Interviewer: This target, a winged helix-turn-helix domain-containing protein from Parabacteroides, mixes greasy side chains with charges and loop backbone. How does a small helical binder cover the greasy parts without burying polar groups unpaired?

The target sequence is: MLPKTKKGYDITELIFQIRKLLQQPEKQTVAMWTIDTYQVDTTKHLLICPDKKIEKLSPKEFLVLQKLYSNKKQVVTRKQLLEEIWGNDLSEESLNNIISQLRKKFTQDKCISIQTYPCIGYQLDF

The starting 68-residue minibinder is: SLAAEFAAIKRNYEENVRIAYRIFSDLFRNAEENGYSDSHLERVKNETLKMLRKIYLEQVAAVEAAAQ

Computed backbone of the complex, before any changes:
Amino acid sequence: MLPKTKKGYDITELIFQIRKLLQQPEKQTVAMWTIDTYQVDTTKHLLICPDKKIEKLSPKEFLVLQKLYSNKKQVVTRKQLLEEIWGNDLSEESLNNIISQLRKKFTQDKCISIQTYPCIGYQLDF
Amino acid sequence: SLAAEFAAIKRNYEENVRIAYRIFSDLFRNAEENGYSDSHLERVKNETLKMLRKIYLEQVAAVEAAAQ
Repeated sequence: MLPKTKKGYDITELIFQIRKLLQQPEKQTVAMWTIDTYQVDTTKHLLICPDKKIEKLSPKEFLVLQKLYSNKKQVVTRKQLLEEIWGNDLSEESLNNIISQLRKKFTQDKCISIQTYPCIGYQLDF
Repeated sequence: SLAAEFAAIKRNYEENVRIAYRIFSDLFRNAEENGYSDSHLERVKNETLKMLRKIYLEQVAAVEAAAQ
């Protein structure tokens, strides 16, 4: 929540708020995640497949995966994902395309699924 | 005037967005040196733009309410 100014937003206040946001820690502090037989390098945004092949995750793919992983076995709403990850940037990539790309990347392990809850959201199960 | 107030609010919002884009362009260029991951910068950029739009919409609503 940001303080409002009456006749516009002061550039000094803008810079302060950006610095404040930059100083917040990334939501994931673990260097490596394990998702059943897959591993994720959270620093380099790499997906390490069971056959040891490495795939790069796009910035939005990683952020969506991170949110689903942090809430695994719980539904994360479409609204939450769009607000937290896309903000005003929705026209560049769509959530549906990112979910589709993530699903394609986990095909080597049948225990891993990204479930669609129609009109609600998504849930990562493993 | 009312029109002048709306125009000023819109101009300030657009200027802040331009400034934010310049700041993030520099941050992305220097991300490794500053120790920021690209995903972190993307998130902070999106949060900044969301913040600016929220403030803009609230200022518009306040002017509309005052005009009643």

Designer: That takes matching both shape and polarity. Every structure and binding effect here is computed, not measured. Each design is compared with the reference, the best so far, and all swaps are in the binder.

Interviewer: What does Asp38→Phe do, in the second helix?

Designer: The starting binder has no reliable placement, so Asp38 has no assignable partners. The swap is predicted to stabilize the complex and becomes the reference. Phe38 lies against target His45, Ser58, Pro59 and Phe62, and its backbone hydrogen-bonds to His45. A ring probably suits this largely nonpolar patch better than a charge.

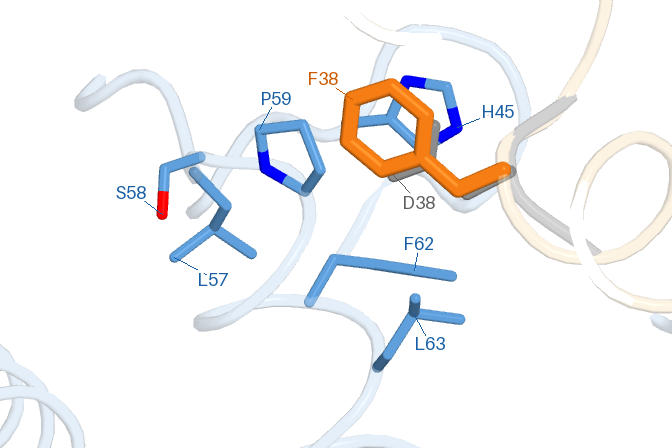
Asp38→Phe near target His45, Pro59 and Phe62, with the old binder overlaid on the new pose (old side chain gray, new orange, target blue). These views use one predicted model apiece and draw its polar contacts as dashes; the text goes by what most predictions agree on, which may be fewer bonds.

Interviewer: And Arg43→Lys, where the arginine rests against target Lys27?

Designer: It comes out behind in the prediction, and the placement becomes uncertain. The charge is unchanged, so arginine's reach or flat tip may matter.

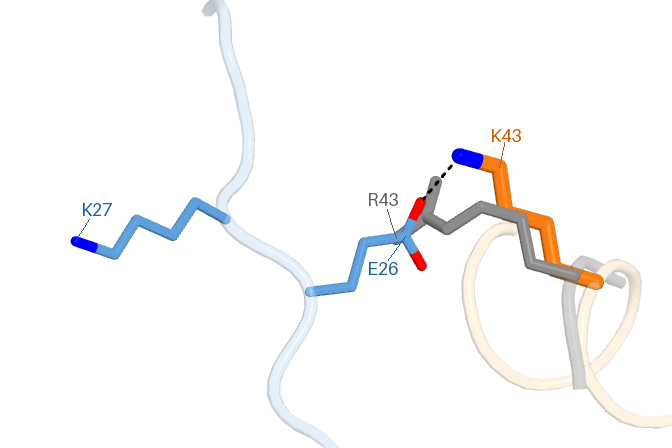
Arg43→Lys beside target Glu26 and Lys27.

Interviewer: What about Ala4→Lys + Glu42→Asp? Ala4 has no lasting partner, and Glu42 touches target Leu63.

Designer: The pair is predicted to stabilize the complex greatly, and both stay. Yet Lys4 finds no lasting partner and Asp42 still touches Leu63, so the contacts explain little and neither swap can claim the credit.

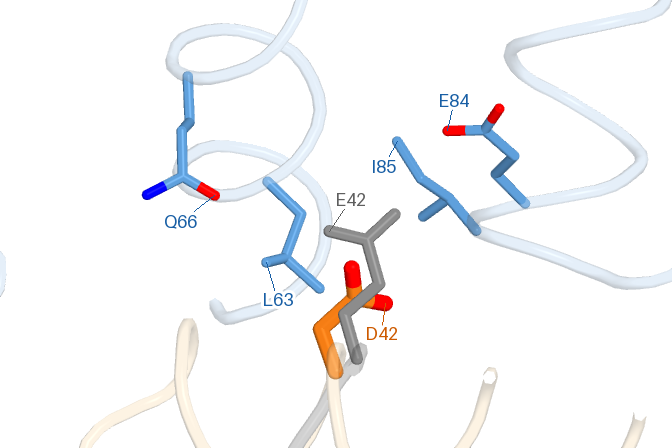
Glu42→Asp near target Leu63, Gln66 and Glu84.

Interviewer: In Tyr21→Asn + Gln59→Tyr, the old tyrosine meets target Gly87 and the glutamine hydrogen-bonds to target Lys6's backbone. What happens?

Designer: This design falls far behind in the prediction, with no dependable docking. Losing the ring at 21 or adding bulk at 59 could be responsible.

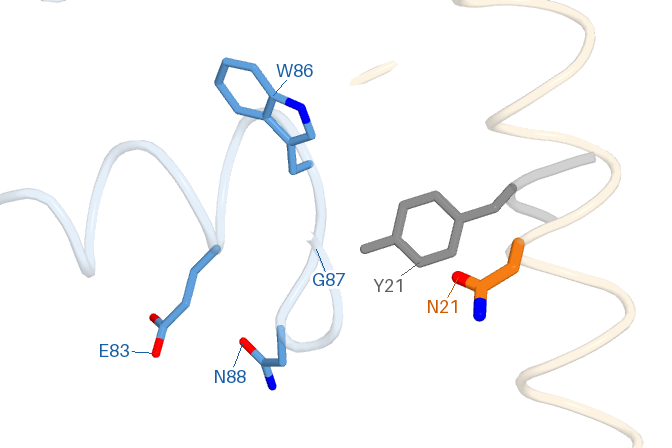
Tyr21→Asn near target Glu83, Trp86 and Gly87, with the variant overlaid on the earlier pose.

Interviewer: How does Phe38→Ile fare, replacing the ring against target His45, Ser58, Pro59 and Phe62?

Designer: It is predicted to destabilize the complex severely. Ile38 keeps the backbone hydrogen bond and most neighbours, trading Ser58 for target Leu63. I infer that a branched chain fits less well than a flat ring.

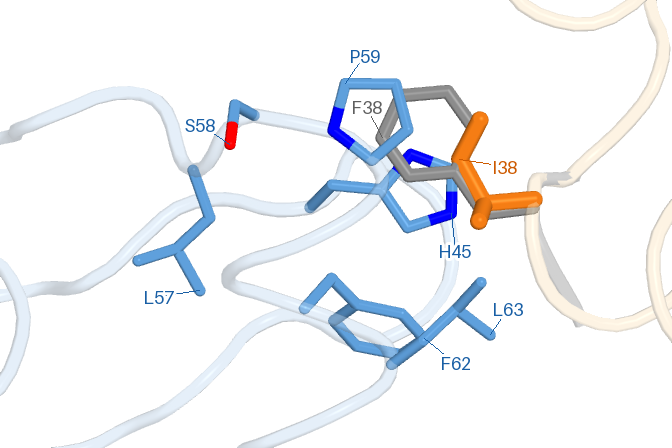
Phe38→Ile among target His45, Pro59, Phe62 and Leu63.

Interviewer: Ser37, in the connecting loop, hydrogen-bonds to target Glu26. What about Ser37→His?

Designer: That comes out behind in the prediction. His37 keeps the bond and leans on target Glu26 and Thr43, but binder Tyr21, Phe28 and Lys45 lose their respective contacts with target Gly87, Leu63 and Glu84. The bulkier residue may shift the whole binder.

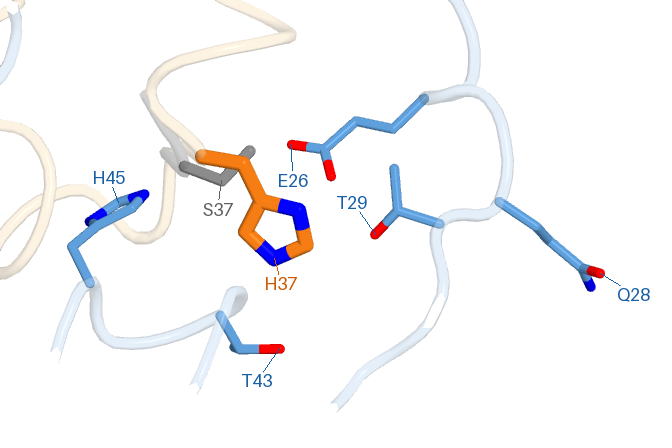
Ser37→His near target Glu26 and Thr43.

Interviewer: And Phe38→Met, on the target's His45, Pro59 and Phe62 patch?

Designer: The swap is predicted to destabilize the complex sharply, leaving the binding mode unresolved. Methionine is greasy but flexible, so hydrophobicity alone seems insufficient.

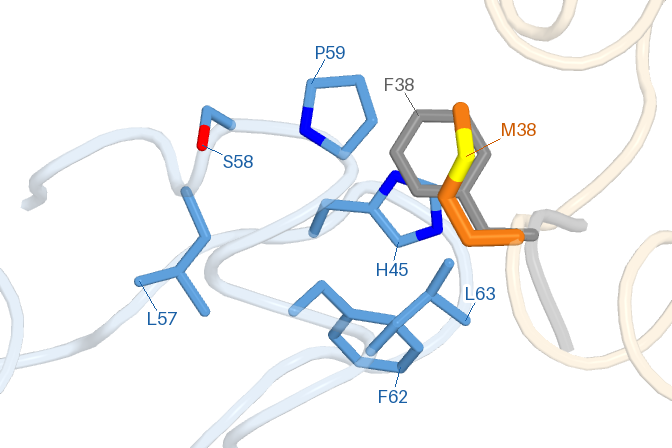
Phe38→Met near target His45, Pro59 and Phe62.

Interviewer: Take Phe24→Arg + Ile55→Ala. Phe24, in the first helix, contacts target Ile18, while Ile55 contacts target Tyr9.

Designer: Together they come out ahead in the prediction, giving a new reference. Arg24 hydrogen-bonds to target Ile85's backbone, despite the like charge of target Lys60 nearby, and Ala55 still touches Tyr9. Binder Tyr21 gains a hydrogen bond to target Glu83's backbone, and binder Glu47 meets target Leu21. The added bonds may help, though the swaps cannot be separated.

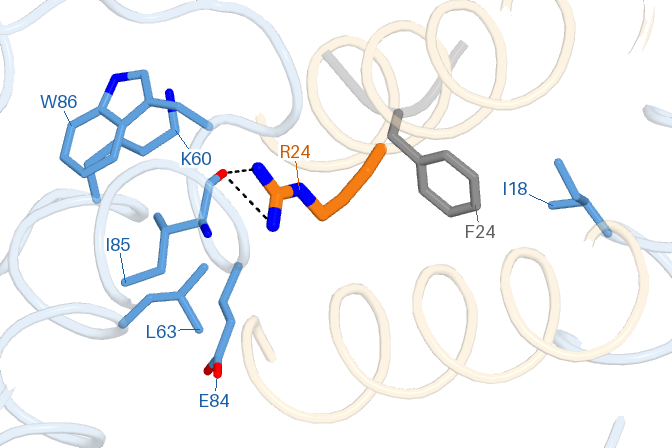
Phe24→Arg among target Ile18, Lys60 and Ile85.

Interviewer: Ile23 also sits against target Ile18. What does Ile23→Leu do?

Designer: It is predicted to destabilize the complex. Leu23 only grazes target Ile15 and Ile18, suggesting that moving the branch loosens the fit.

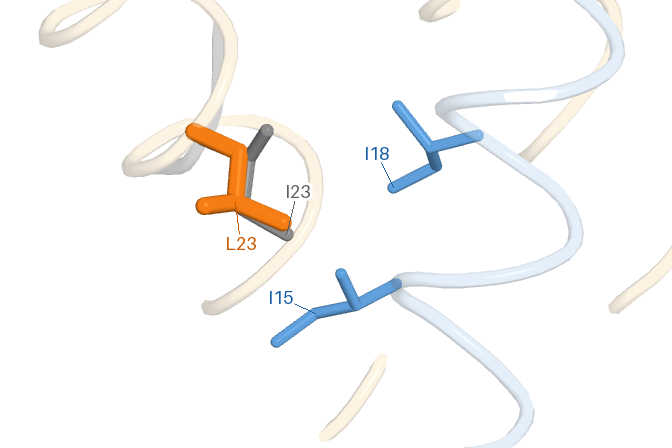
Ile23→Leu beside target Ile15 and Ile18.

Interviewer: What about Gln59→Glu, where the glutamine now just brushes target Lys6, Lys7 and Gly8?

Designer: The prediction is about level, so the reference stands. Glu59 settles against Lys7, while binder Asn12 loses its hydrogen bond to target Tyr9's backbone. These changes may offset each other.

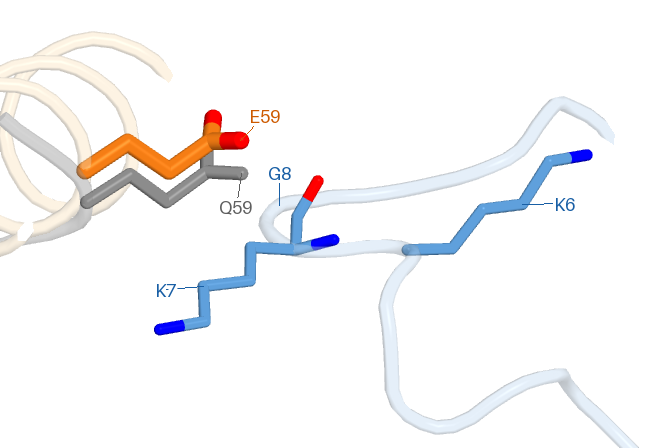
Gln59→Glu near target Lys6, Lys7 and Gly8.

Interviewer: And Phe38→Lys, exchanging the ring on target His45, Pro59 and Phe62 for an amine?

Designer: It lands far behind in the prediction, without a trustworthy placement. Burying a charge there is probably costly, on top of losing the ring.

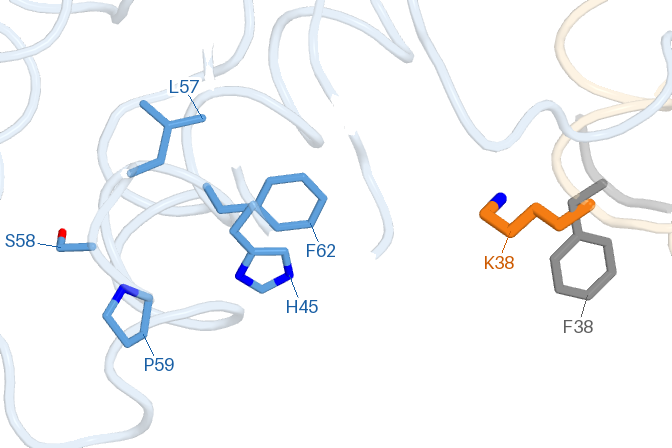
Phe38→Lys near target His45, Pro59 and Phe62.

Interviewer: Consider Asn16→Leu + Asp42→Glu. Asn16 touches target Tyr9 and Leu14 and hydrogen-bonds to Tyr9's backbone; Asp42 touches target Leu63.

Designer: Predicted stability is essentially unchanged, and neither is kept. Leu16 retains only the Leu14 contact, Glu42 stays on Leu63, and binder Arg43 gains a hydrogen bond to target Gln24. Gains and losses may cancel.

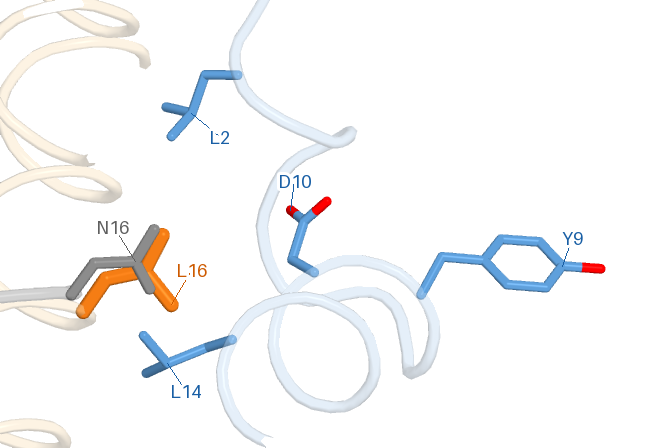
Asn16→Leu near target Tyr9 and Leu14.

Interviewer: What does Gln59→Asn do to the light contact with target Lys6, Lys7 and Gly8?

Designer: The shorter amide is predicted to stabilize the complex and is carried forward. It skims the same residues, so the contacts do not reveal why.

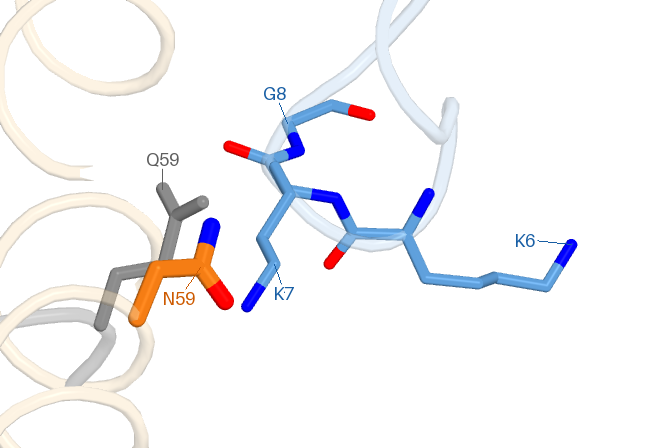
Gln59→Asn beside target Lys6, Lys7 and Gly8.

Interviewer: And Lys50→Arg + Val63→Ala, where neither old residue consistently reaches the target?

Designer: The pair comes out behind in the prediction. Neither replacement gains a steady partner, leaving the loss unexplained.

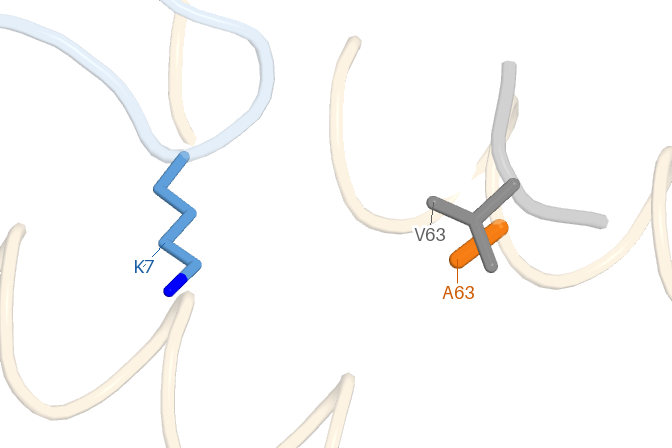
Val63→Ala near target Lys7.

Interviewer: What about Phe38→Trp + Glu47→Phe + Met51→Ile + Leu52→Met? On the target, Phe38 covers the His45 patch, Glu47 meets Leu21, Met51 touches Tyr9 and Gln17, and Leu52 touches Tyr9.

Designer: These are predicted to destabilize the complex heavily, and no clear docking emerges. Tryptophan may be too large, but any of the swaps could contribute.

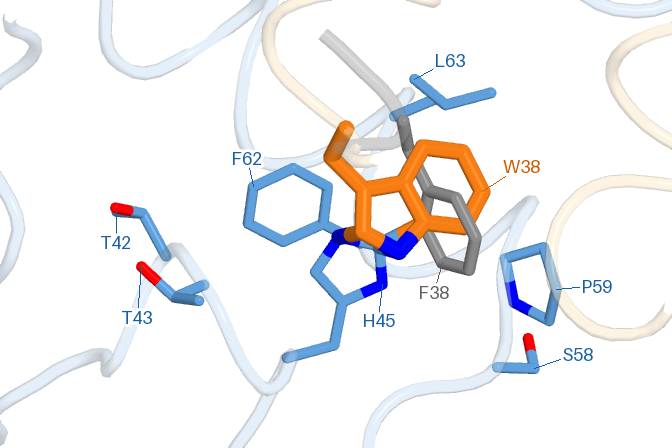
Phe38→Trp near target His45, Pro59 and Phe62.

Interviewer: How about Ser25→Asp + Glu47→Lys + Tyr56→Phe + Val63→Ala? Of the old residues, only Glu47 has a steady partner, target Leu21.

Designer: This design comes out ahead in the prediction and becomes the reference. Asp25 forms a salt bridge with target Lys60, and Lys47 keeps Leu21 while hydrogen-bonding to target Gln24. Phe56 has no steady partner, Ala63 grazes target Thr5, and binder Phe38 loses target Ser58. The new polar pairs plausibly help, though neither is tested alone.

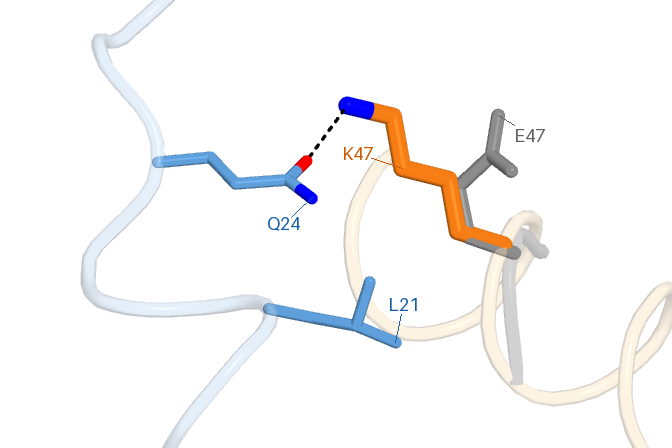
Glu47→Lys beside target Leu21 and Gln24.

Interviewer: Take Arg29→Lys + Phe38→Pro + Met51→Glu + Ala55→Ile. Arg29 lacks a steady partner, Phe38 holds the target's His45 patch, Met51 and Ala55 touch target Tyr9, and Met51 also meets target Gln17.

Designer: The prediction puts it far behind, with its position on the target in doubt. Proline has neither an aromatic ring nor a backbone NH, and Glu51 puts charge into a nonpolar contact. Both are suspects, but the blame cannot be divided.

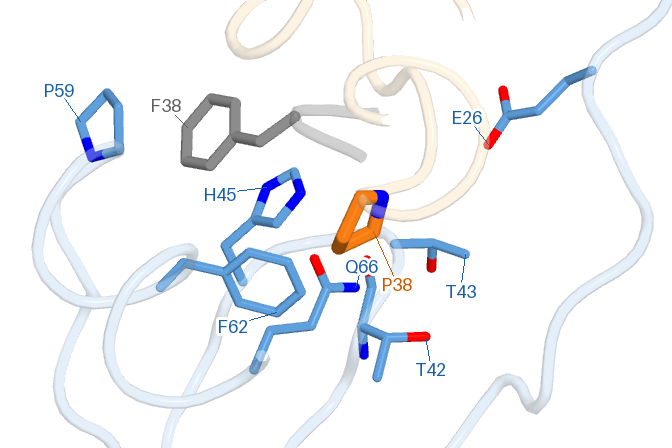
Phe38→Pro near target His45, Pro59 and Phe62, with the variant overlaid on the earlier pose.

Interviewer: And Asn16→Gln, where the asparagine bonds to target Tyr9's backbone and touches target Leu14?

Designer: It is predicted to destabilize the complex. Gln16 keeps the hydrogen bond but loses Leu14, and binder Asn12 loses its hold on target Lys7, Gly8 and Tyr9. The longer chain may push that loop away, whereas leucine preserves the Leu14 contact.

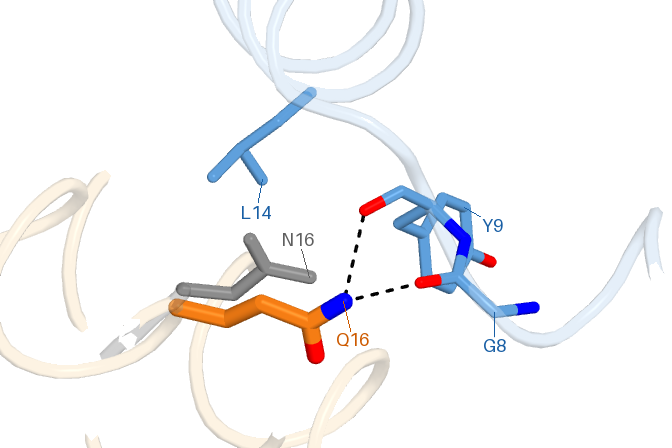
Asn16→Gln near target Gly8, Tyr9 and Leu14.

Interviewer: Which design is best overall?

Designer: The current reference, which is far ahead of the start in the prediction and has a confidently modelled interface. It carries Ala4→Lys + Phe24→Arg + Ser25→Asp + Asp38→Phe + Glu42→Asp + Glu47→Lys + Ile55→Ala + Tyr56→Phe + Gln59→Asn + Val63→Ala.

Its sequence is: SLAKEFAAIKRNYEENVRIAYRIRDDLFRNAEENGYSFSHLDRVKNKTLKMLRKAFLENVAAAEAAAQ

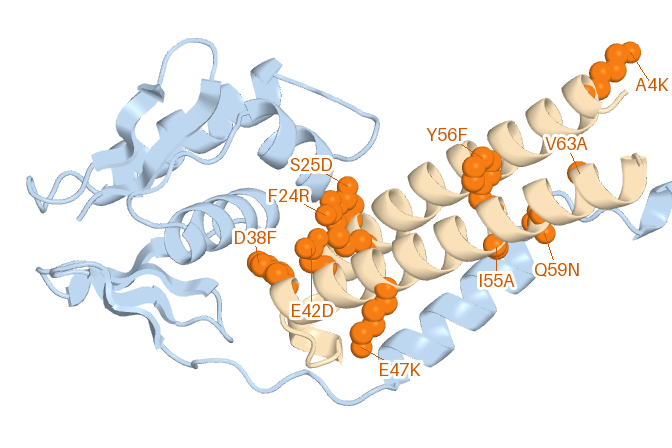
The whole final complex, with the target pale blue, the binder pale orange and side chains that differ from the start as orange spheres.

Interviewer: So what does this target want from a binder?

Designer: Above all, the predictions favor phenylalanine at binder position 38, against target His45, Pro59 and Phe62. They also favor isoleucine at 23 against target Ile18, arginine at 43 bridging to target Glu26, and compact polar residues beside the target's loops: Asn16, Ser37 and Asn59.

Other modelled contacts have less direct support. Binder Leu27, Tyr36 and Val44 cover target Leu22, while binder Met51, Leu52 and Ala55 surround target Tyr9. Binder Tyr21 and Arg24 hydrogen-bond to the target's backbone, and binder Asp25 and Lys47 pair with target Lys60 and Gln24.

The predictions argue against charged or aliphatic side chains at 38, extra bulk at 37, and assuming that similar residues are interchangeable at 16, 23 or 43.